# Reshaping a nanobody against Killer protein

The target was Killer protein from Alphaproteobacteria, possibly a single domain of it. Its site spanned helices and neighbouring loops, mixing nonpolar patches with charged and polar side chains.

Target sequence: MASFRHKGLQELFVSGRSGKIGSTYQRPAILILDHLNAAIDLADLRNVRKFHTLKGREAGRYSMWVSGNYRITFGWRDGRAVDVDFEDYH

Starting nanobody: QVQLQESGGGLVQPGGSLRLSCAASGFAFSNGSFYWVRQAPEKGLEWVSTIDFFEDSSYYKESVKGRFTVSRDNAKNTLYLQMNSLKPEDAAQYYCATSAFSIGGLRKTYRGQGTQVTVSS

Co-folded model of the target and the binder:
Amino acid sequence: MASFRHKGLQELFVSGRSGKIGSTYQRPAILILDHLNAAIDLADLRNVRKFHTLKGREAGRYSMWVSGNYRITFGWRDGRAVDVDFEDYH
Amino acid sequence: QVQLQESGGGLVQPGGSLRLSCAASGFAFSNGSFYWVRQAPEKGLEWVSTIDFFEDSSYYKESVKGRFTVSRDNAKNTLYLQMNSLKPEDAAQYYCATSAFSIGGLRKTYRGQGTQVTVSS
């Protein structure tokens, strides 16, 4: 894990909790962050929580489903997840 | 303190089986996500398998899918990797790893010392 756009995700990754992320999303978000941290190649993430590529303004970024209308998005650079963000996609 | 100790490696013929164990202590095992990585001589680390805590779901590198099974026993605080149909390319030092809270409350990634798997005819 190289960098975060979302401070709440950074807090979850480091401390296991964050007041900036709704309580119902924290466990699935931590799971996604653990998968991102364990991965060595981008291909290691396929089949995890609807992993897919993004298009348009977000071309070159990837997505995994957290719960409800929320997703975690990220870039991939030098074998590490970068610019990790928590987004409402509706 | 967080400790992980792998065991169960050894020498096996191609097509054989081994069961690796990872004994864990010093953290809440049942809430953890665990993964296996491996490293062959003069190669980088390679992710092998993950078992997560949310849905108790298992994930595998494509080259081992159908041959390896990751599992855990929360009563024994032990993670397992059942390896069947072993191939020469599976030979490596195998490590278990987790993210857990250290003393002081920060999450850190922990990895054991590893156990050697050798596959030869």

All structures and binding effects here came from computer models, and experiments might tell a different story. Each step altered the best design so far, called the template. Substituted residues always belong to the nanobody.

## Step 1: Asp52Tyr, Phe53Met, Ser99Gln, Phe101His

In CDR2, Asp52 touched target Leu31 and hydrogen-bonded to His35, while Phe53 covered target Arg27, Ile30 and Leu31. In CDR3, Ser99 grazed target Asp34 and Asn37, and Phe101 met target Ser15 and Gly16. Predicted binding was essentially unchanged, and the template stayed.

Tyr52 hydrogen-bonded to the target backbone and Gln99 reached target Asp34, but Met53 made no lasting contact and His101 kept only Ser15. Gains and losses may have cancelled.

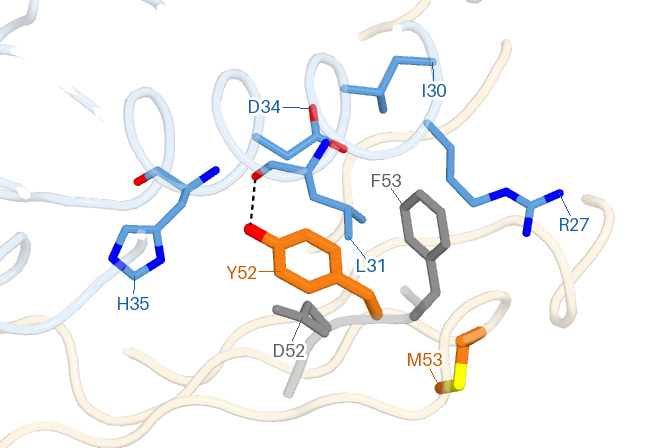
Asp52Tyr and Phe53Met beside target Arg27, Leu31 and His35, with old side chains gray, new ones orange and target residues blue. In every panel, a dashed line is a polar contact in that particular model; the text goes by what most predictions agree on, which may be fewer bonds.

## Step 2: Thr109His

Thr109 in CDR3 hydrogen-bonded to target Asn37. Histidine here was predicted to impair binding and was dropped. It kept that bond and added contact with target Phe13, so the contacts did not explain the loss.

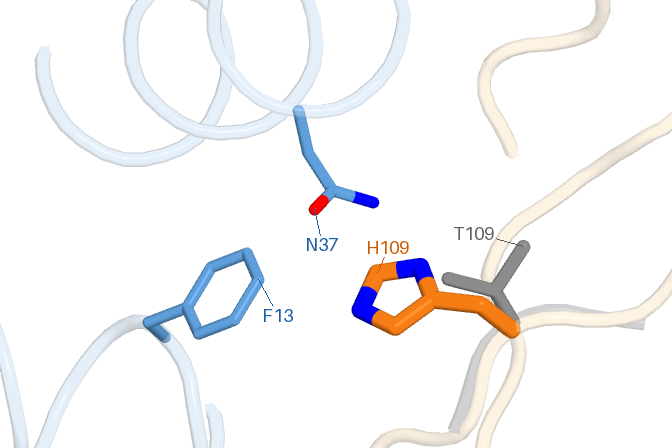
Thr109His beside target Phe13 and Asn37.

## Step 3: Asp52Ile, Phe53Trp, Phe54Leu, Arg107Leu

All three original CDR2 residues touched target Leu31. Arg107 in CDR3 lay against target Phe13 and Val14, hydrogen-bonded to their backbone and formed a salt bridge with target Asp34. Predicted binding was greatly reduced, and the set was discarded.

The nanobody could not be placed reliably. Losing the polar bonds of Arg107 and Asp52 was a plausible cause, though neither was isolated.

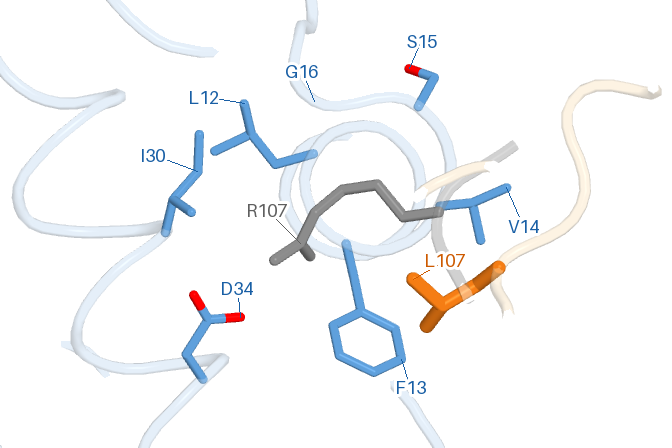
Arg107Leu overlaid on the template's pose, near target Phe13, Val14 and Asp34.

## Step 4: Ser99Leu

Ser99 only brushed target Asp34 and Asn37. Leucine was predicted to improve binding and entered the template. It rested against both residues and target Phe13, while nanobody Leu106 gained contact with target Val14. The larger, nonpolar side chain probably filled space that serine had left open.

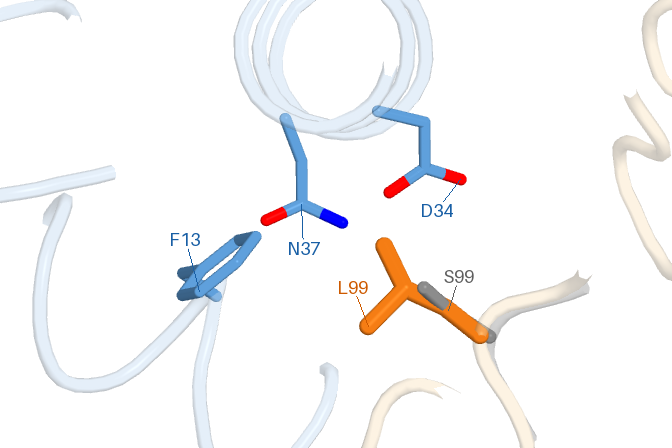
Ser99Leu among target Phe13, Asp34 and Asn37.

## Step 5: Leu106Arg

Leu106 in CDR3 leaned on target Val14. With arginine, predicted binding was about the same, so leucine stayed. Arg106 also touched Val14, perhaps using its hydrocarbon stem much as leucine had.

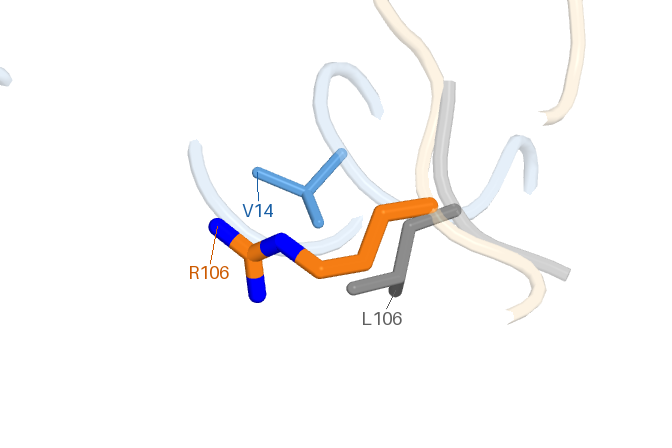
Leu106Arg next to target Val14.

## Step 6: Phe53Pro, Phe54Tyr

Phe53 spanned target Arg27, Ile30 and Leu31, and Phe54 shared Leu31. Predicted binding was improved, and both substitutions were carried forward.

Pro53 now touched Leu31 and Tyr54 lay against Arg27. Proline may have stiffened CDR2, and aromatic rings suit arginine's flat, charged tip, but the two effects could not be separated.

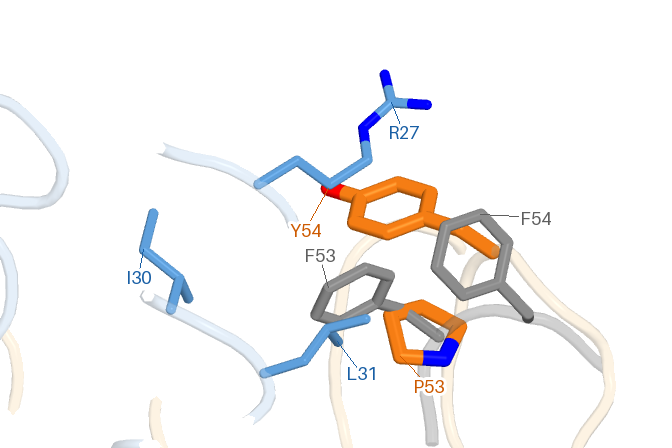
Phe53Pro and Phe54Tyr with target Arg27, Ile30 and Leu31.

## Step 7: Asp52Glu

Asp52 contacted target Leu31 and hydrogen-bonded to target His35. Lengthening it left predicted binding effectively unchanged, and the template kept aspartate. Glu52 preserved the bond and shifted its packing from Leu31 to His35, apparently an even trade.

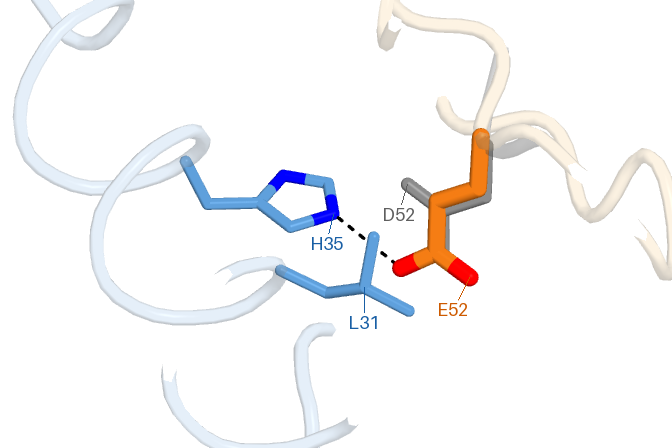
Asp52Glu beside target Leu31 and His35.

## Step 8: Pro53Leu, Tyr59Ser, Leu99Arg, Arg107Asp

Pro53 met target Leu31, and Tyr59, also in CDR2, covered target His35, Asn47 and Val48. Leu99 and Arg107 both engaged target Phe13 and Asp34. The substitutions were predicted to impair binding severely and were rejected.

No dependable pose emerged. Aspartate at 107 might have repelled Asp34, and the other changes could have cost nonpolar packing.

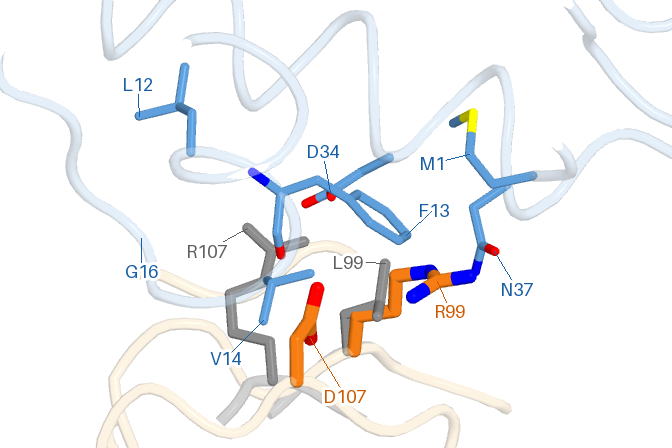
Arg107Asp and Leu99Arg overlaid on the template's pose, near target Phe13, Asp34 and Asn37.

## Step 9: Asp52Val, Tyr54Lys, Phe101Tyr, Arg107Leu

Asp52 bonded to target His35, Tyr54 touched target Arg27, Phe101 met target Ser15, and Arg107 bridged to target Asp34. Predicted binding was sharply reduced, so the template stood.

The modelled arrangement was too uncertain to interpret. As in step 3, nonpolar residues had replaced both Asp52 and Arg107, presumably removing their side-chain bonds.

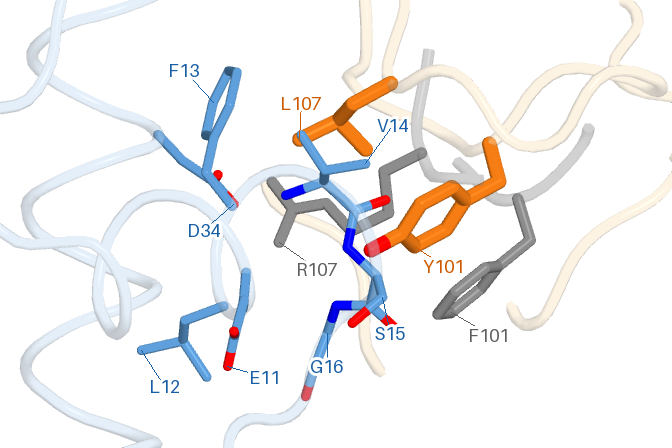
Arg107Leu and Phe101Tyr overlaid on the template's pose, near target Val14, Ser15 and Asp34.

## Step 10: Tyr35Ile, Thr50Leu, Tyr59Leu, Leu99His

Tyr35 in CDR1 rested on target Ala38, Thr50 and Tyr59 in CDR2 on target His35, and Leu99 on target Phe13, Asp34 and Asn37. This combination was predicted to impair binding greatly and was dropped. With no trustworthy pose, the cause remained unclear, although two contacting aromatic rings had gone at once.

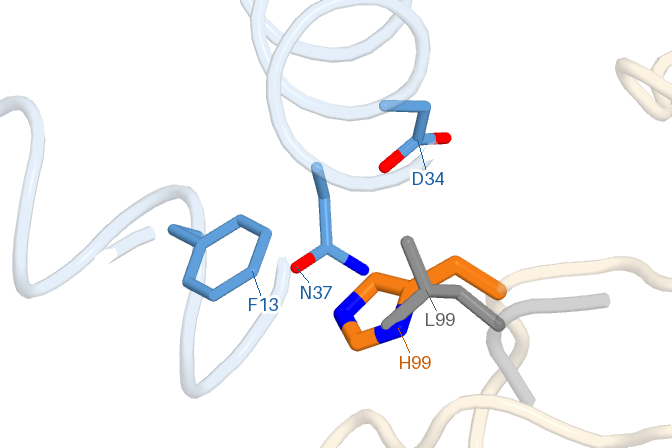
Leu99His with target Phe13, Asp34 and Asn37.

## Step 11: Thr109Leu

Thr109 still hydrogen-bonded to target Asn37. Predicted binding was reduced with leucine, and threonine remained. Leu109 found no stable partner, and nanobody Asp52 lost contact with target Leu31. Since histidine had kept the bond yet also fared worse, threonine's small size may have mattered alongside its hydroxyl.

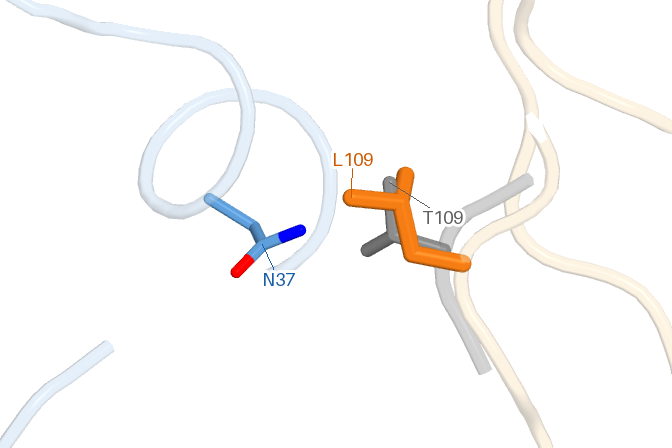
Thr109Leu near target Asn37.

## Step 12: Ser33Arg, Asp52Thr

Ser33 in CDR1 skimmed target Leu31 and Asp34, while Asp52 bonded to target His35. The pair was predicted to impair binding heavily and was not kept. Its position on the target was unresolved. Arginine may have crowded the helix, or threonine may have fallen short of His35.

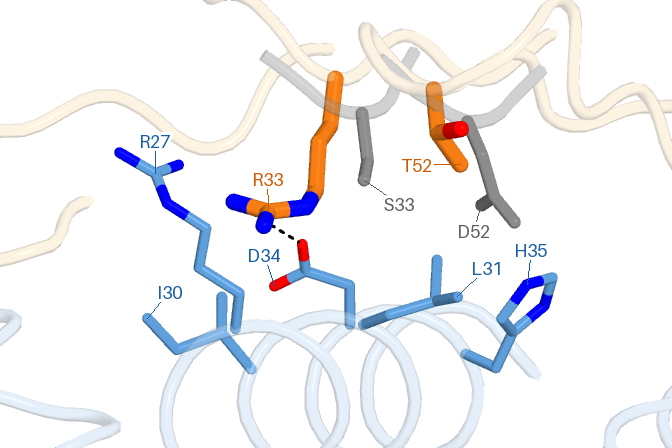
Ser33Arg and Asp52Thr with target Leu31, Asp34 and His35.

## Step 13: Ser33Leu, Phe34Met, Asp52Glu, Ser58Thr

Ser33 scarcely reached the target, and Asp52 contacted target Leu31 and His35. Phe34 in CDR1 and Ser58 in CDR2 had no consistent target partner. Predicted binding was improved, making this the new template.

Leu33 settled against target Asp34 and His35, Glu52 touched and bonded to His35, and nanobody Trp47 gained target Ile40. Met34 and Thr58 stayed off the interface. Because Asp52Glu alone had been neutral, packing by Leu33 was a likely but unproven explanation.

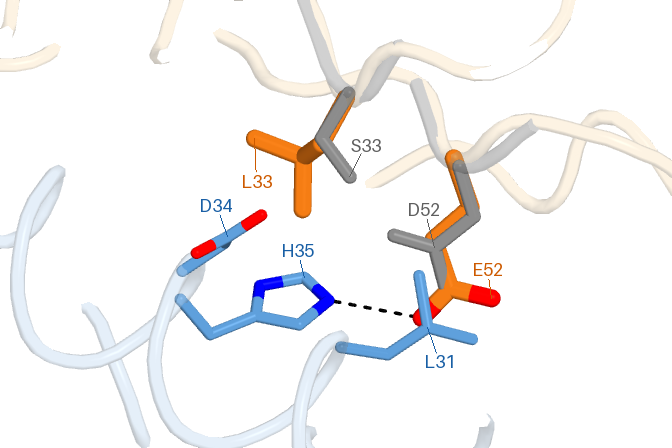
Asp52Glu and Ser33Leu beside target Leu31, Asp34 and His35.

## Step 14: Leu33Val, Thr50Arg, Tyr54Ile, Leu106Ile

Leu33 touched target Asp34 and His35, Thr50 shared His35, Tyr54 met target Arg27, and Leu106 met target Val14. Predicted binding was greatly reduced, and the template was retained.

Both isoleucines kept their partners, but Val33 lost His35. Arg50 hydrogen-bonded to His35 and the backbone of target Asp44, while nanobody Lys61 lost its salt bridge to Asp44. Contacts with target Ile40 and Asn47 also disappeared. The long arginine may have displaced its neighbours.

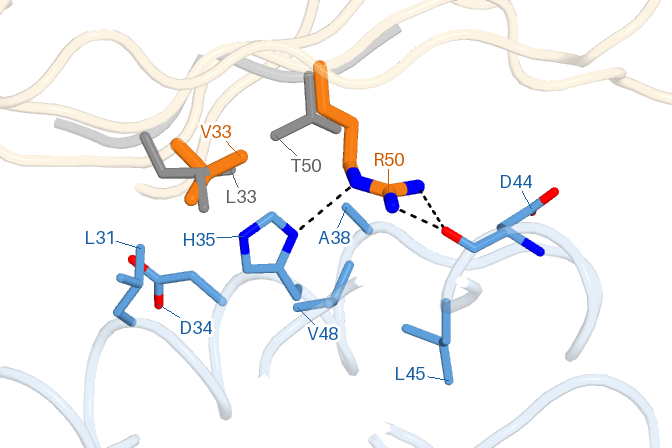
Thr50Arg and Leu33Val with target Asp34, His35 and Asp44.

## Step 15: Tyr59Phe, Leu99Val

Tyr59 covered target His35, Asn47 and Val48, and Leu99 reached target Phe13, Asp34 and Asn37. Predicted binding was little changed, and neither substitution was adopted.

Phe59 kept all three partners, suggesting the hydroxyl was dispensable. Val99 kept only Asp34, a loss perhaps offset by nanobody Arg107 reaching target Ser15.

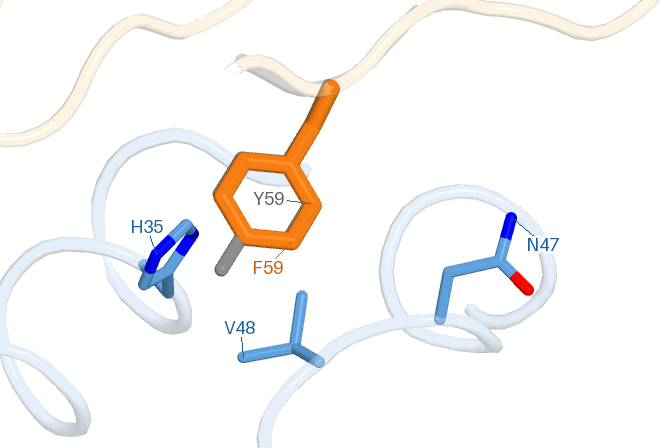
Tyr59Phe against target His35, Asn47 and Val48.

## Step 16: Leu33Phe, Tyr35Trp, Leu99Phe, Phe101Glu

Leu33, Tyr35 and Leu99 lined the target helix from Asp34 to Ala38, and Phe101 touched target Ser15. The substitutions left predicted binding roughly unchanged and were not carried forward.

The larger rings kept most contacts, although Phe99 lost Asp34, and Glu101 traded Ser15 for a salt bridge with target Arg17. The surface seemed to tolerate extra bulk in this combination.

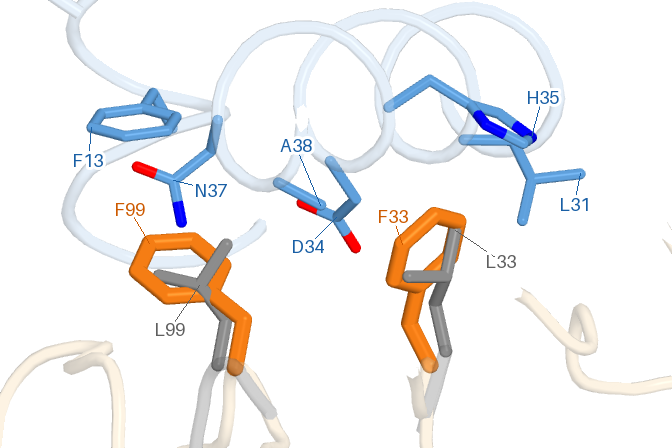
Leu33Phe and Leu99Phe with target Phe13, Asp34, His35 and Asn37.

## The resulting design

The best design came from step 13, with predicted binding greatly improved over the start and a confidently modelled interface. It carried Ser33Leu, Phe34Met, Asp52Glu, Phe53Pro, Phe54Tyr, Ser58Thr and Ser99Leu.

Final nanobody: QVQLQESGGGLVQPGGSLRLSCAASGFAFSNGLMYWVRQAPEKGLEWVSTIEPYEDSTYYKESVKGRFTVSRDNAKNTLYLQMNSLKPEDAAQYYCATLAFSIGGLRKTYRGQGTQVTVSS

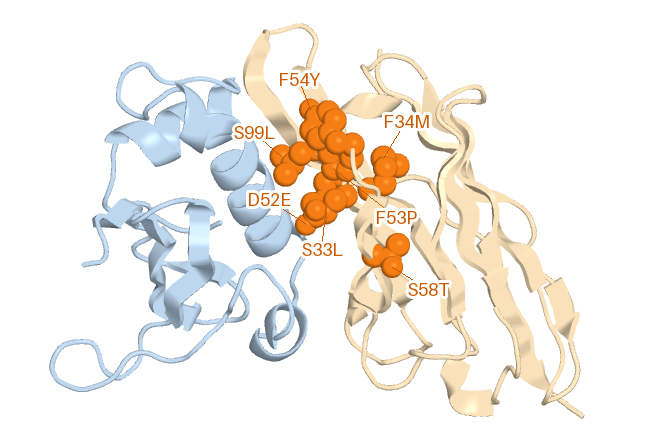
The final complex, with the target pale blue, the nanobody pale orange and substituted side chains as orange spheres.

## What this target wants from a binder

The predictions favored nonpolar side chains at nanobody positions 33 and 99, against the helix bearing target Asp34, with the clearest evidence for Leu99. Around target His35, they favored a small residue at 50, either acid at 52 and an aromatic ring at 59. Pro53 and Tyr54 together suited target Leu31 and Arg27.

Every template also kept the same polar anchors: Arg107 with target Asp34 and the Phe13–Val14 backbone, Thr109 with target Asn37, and framework Lys61 and Glu62 with target Asp44 and Arg46, respectively.

The predictions argued against histidine or leucine at 109. They also disfavored replacing Arg107 or placing arginine at 33, 50 or 99, though those warnings came only from combined substitutions.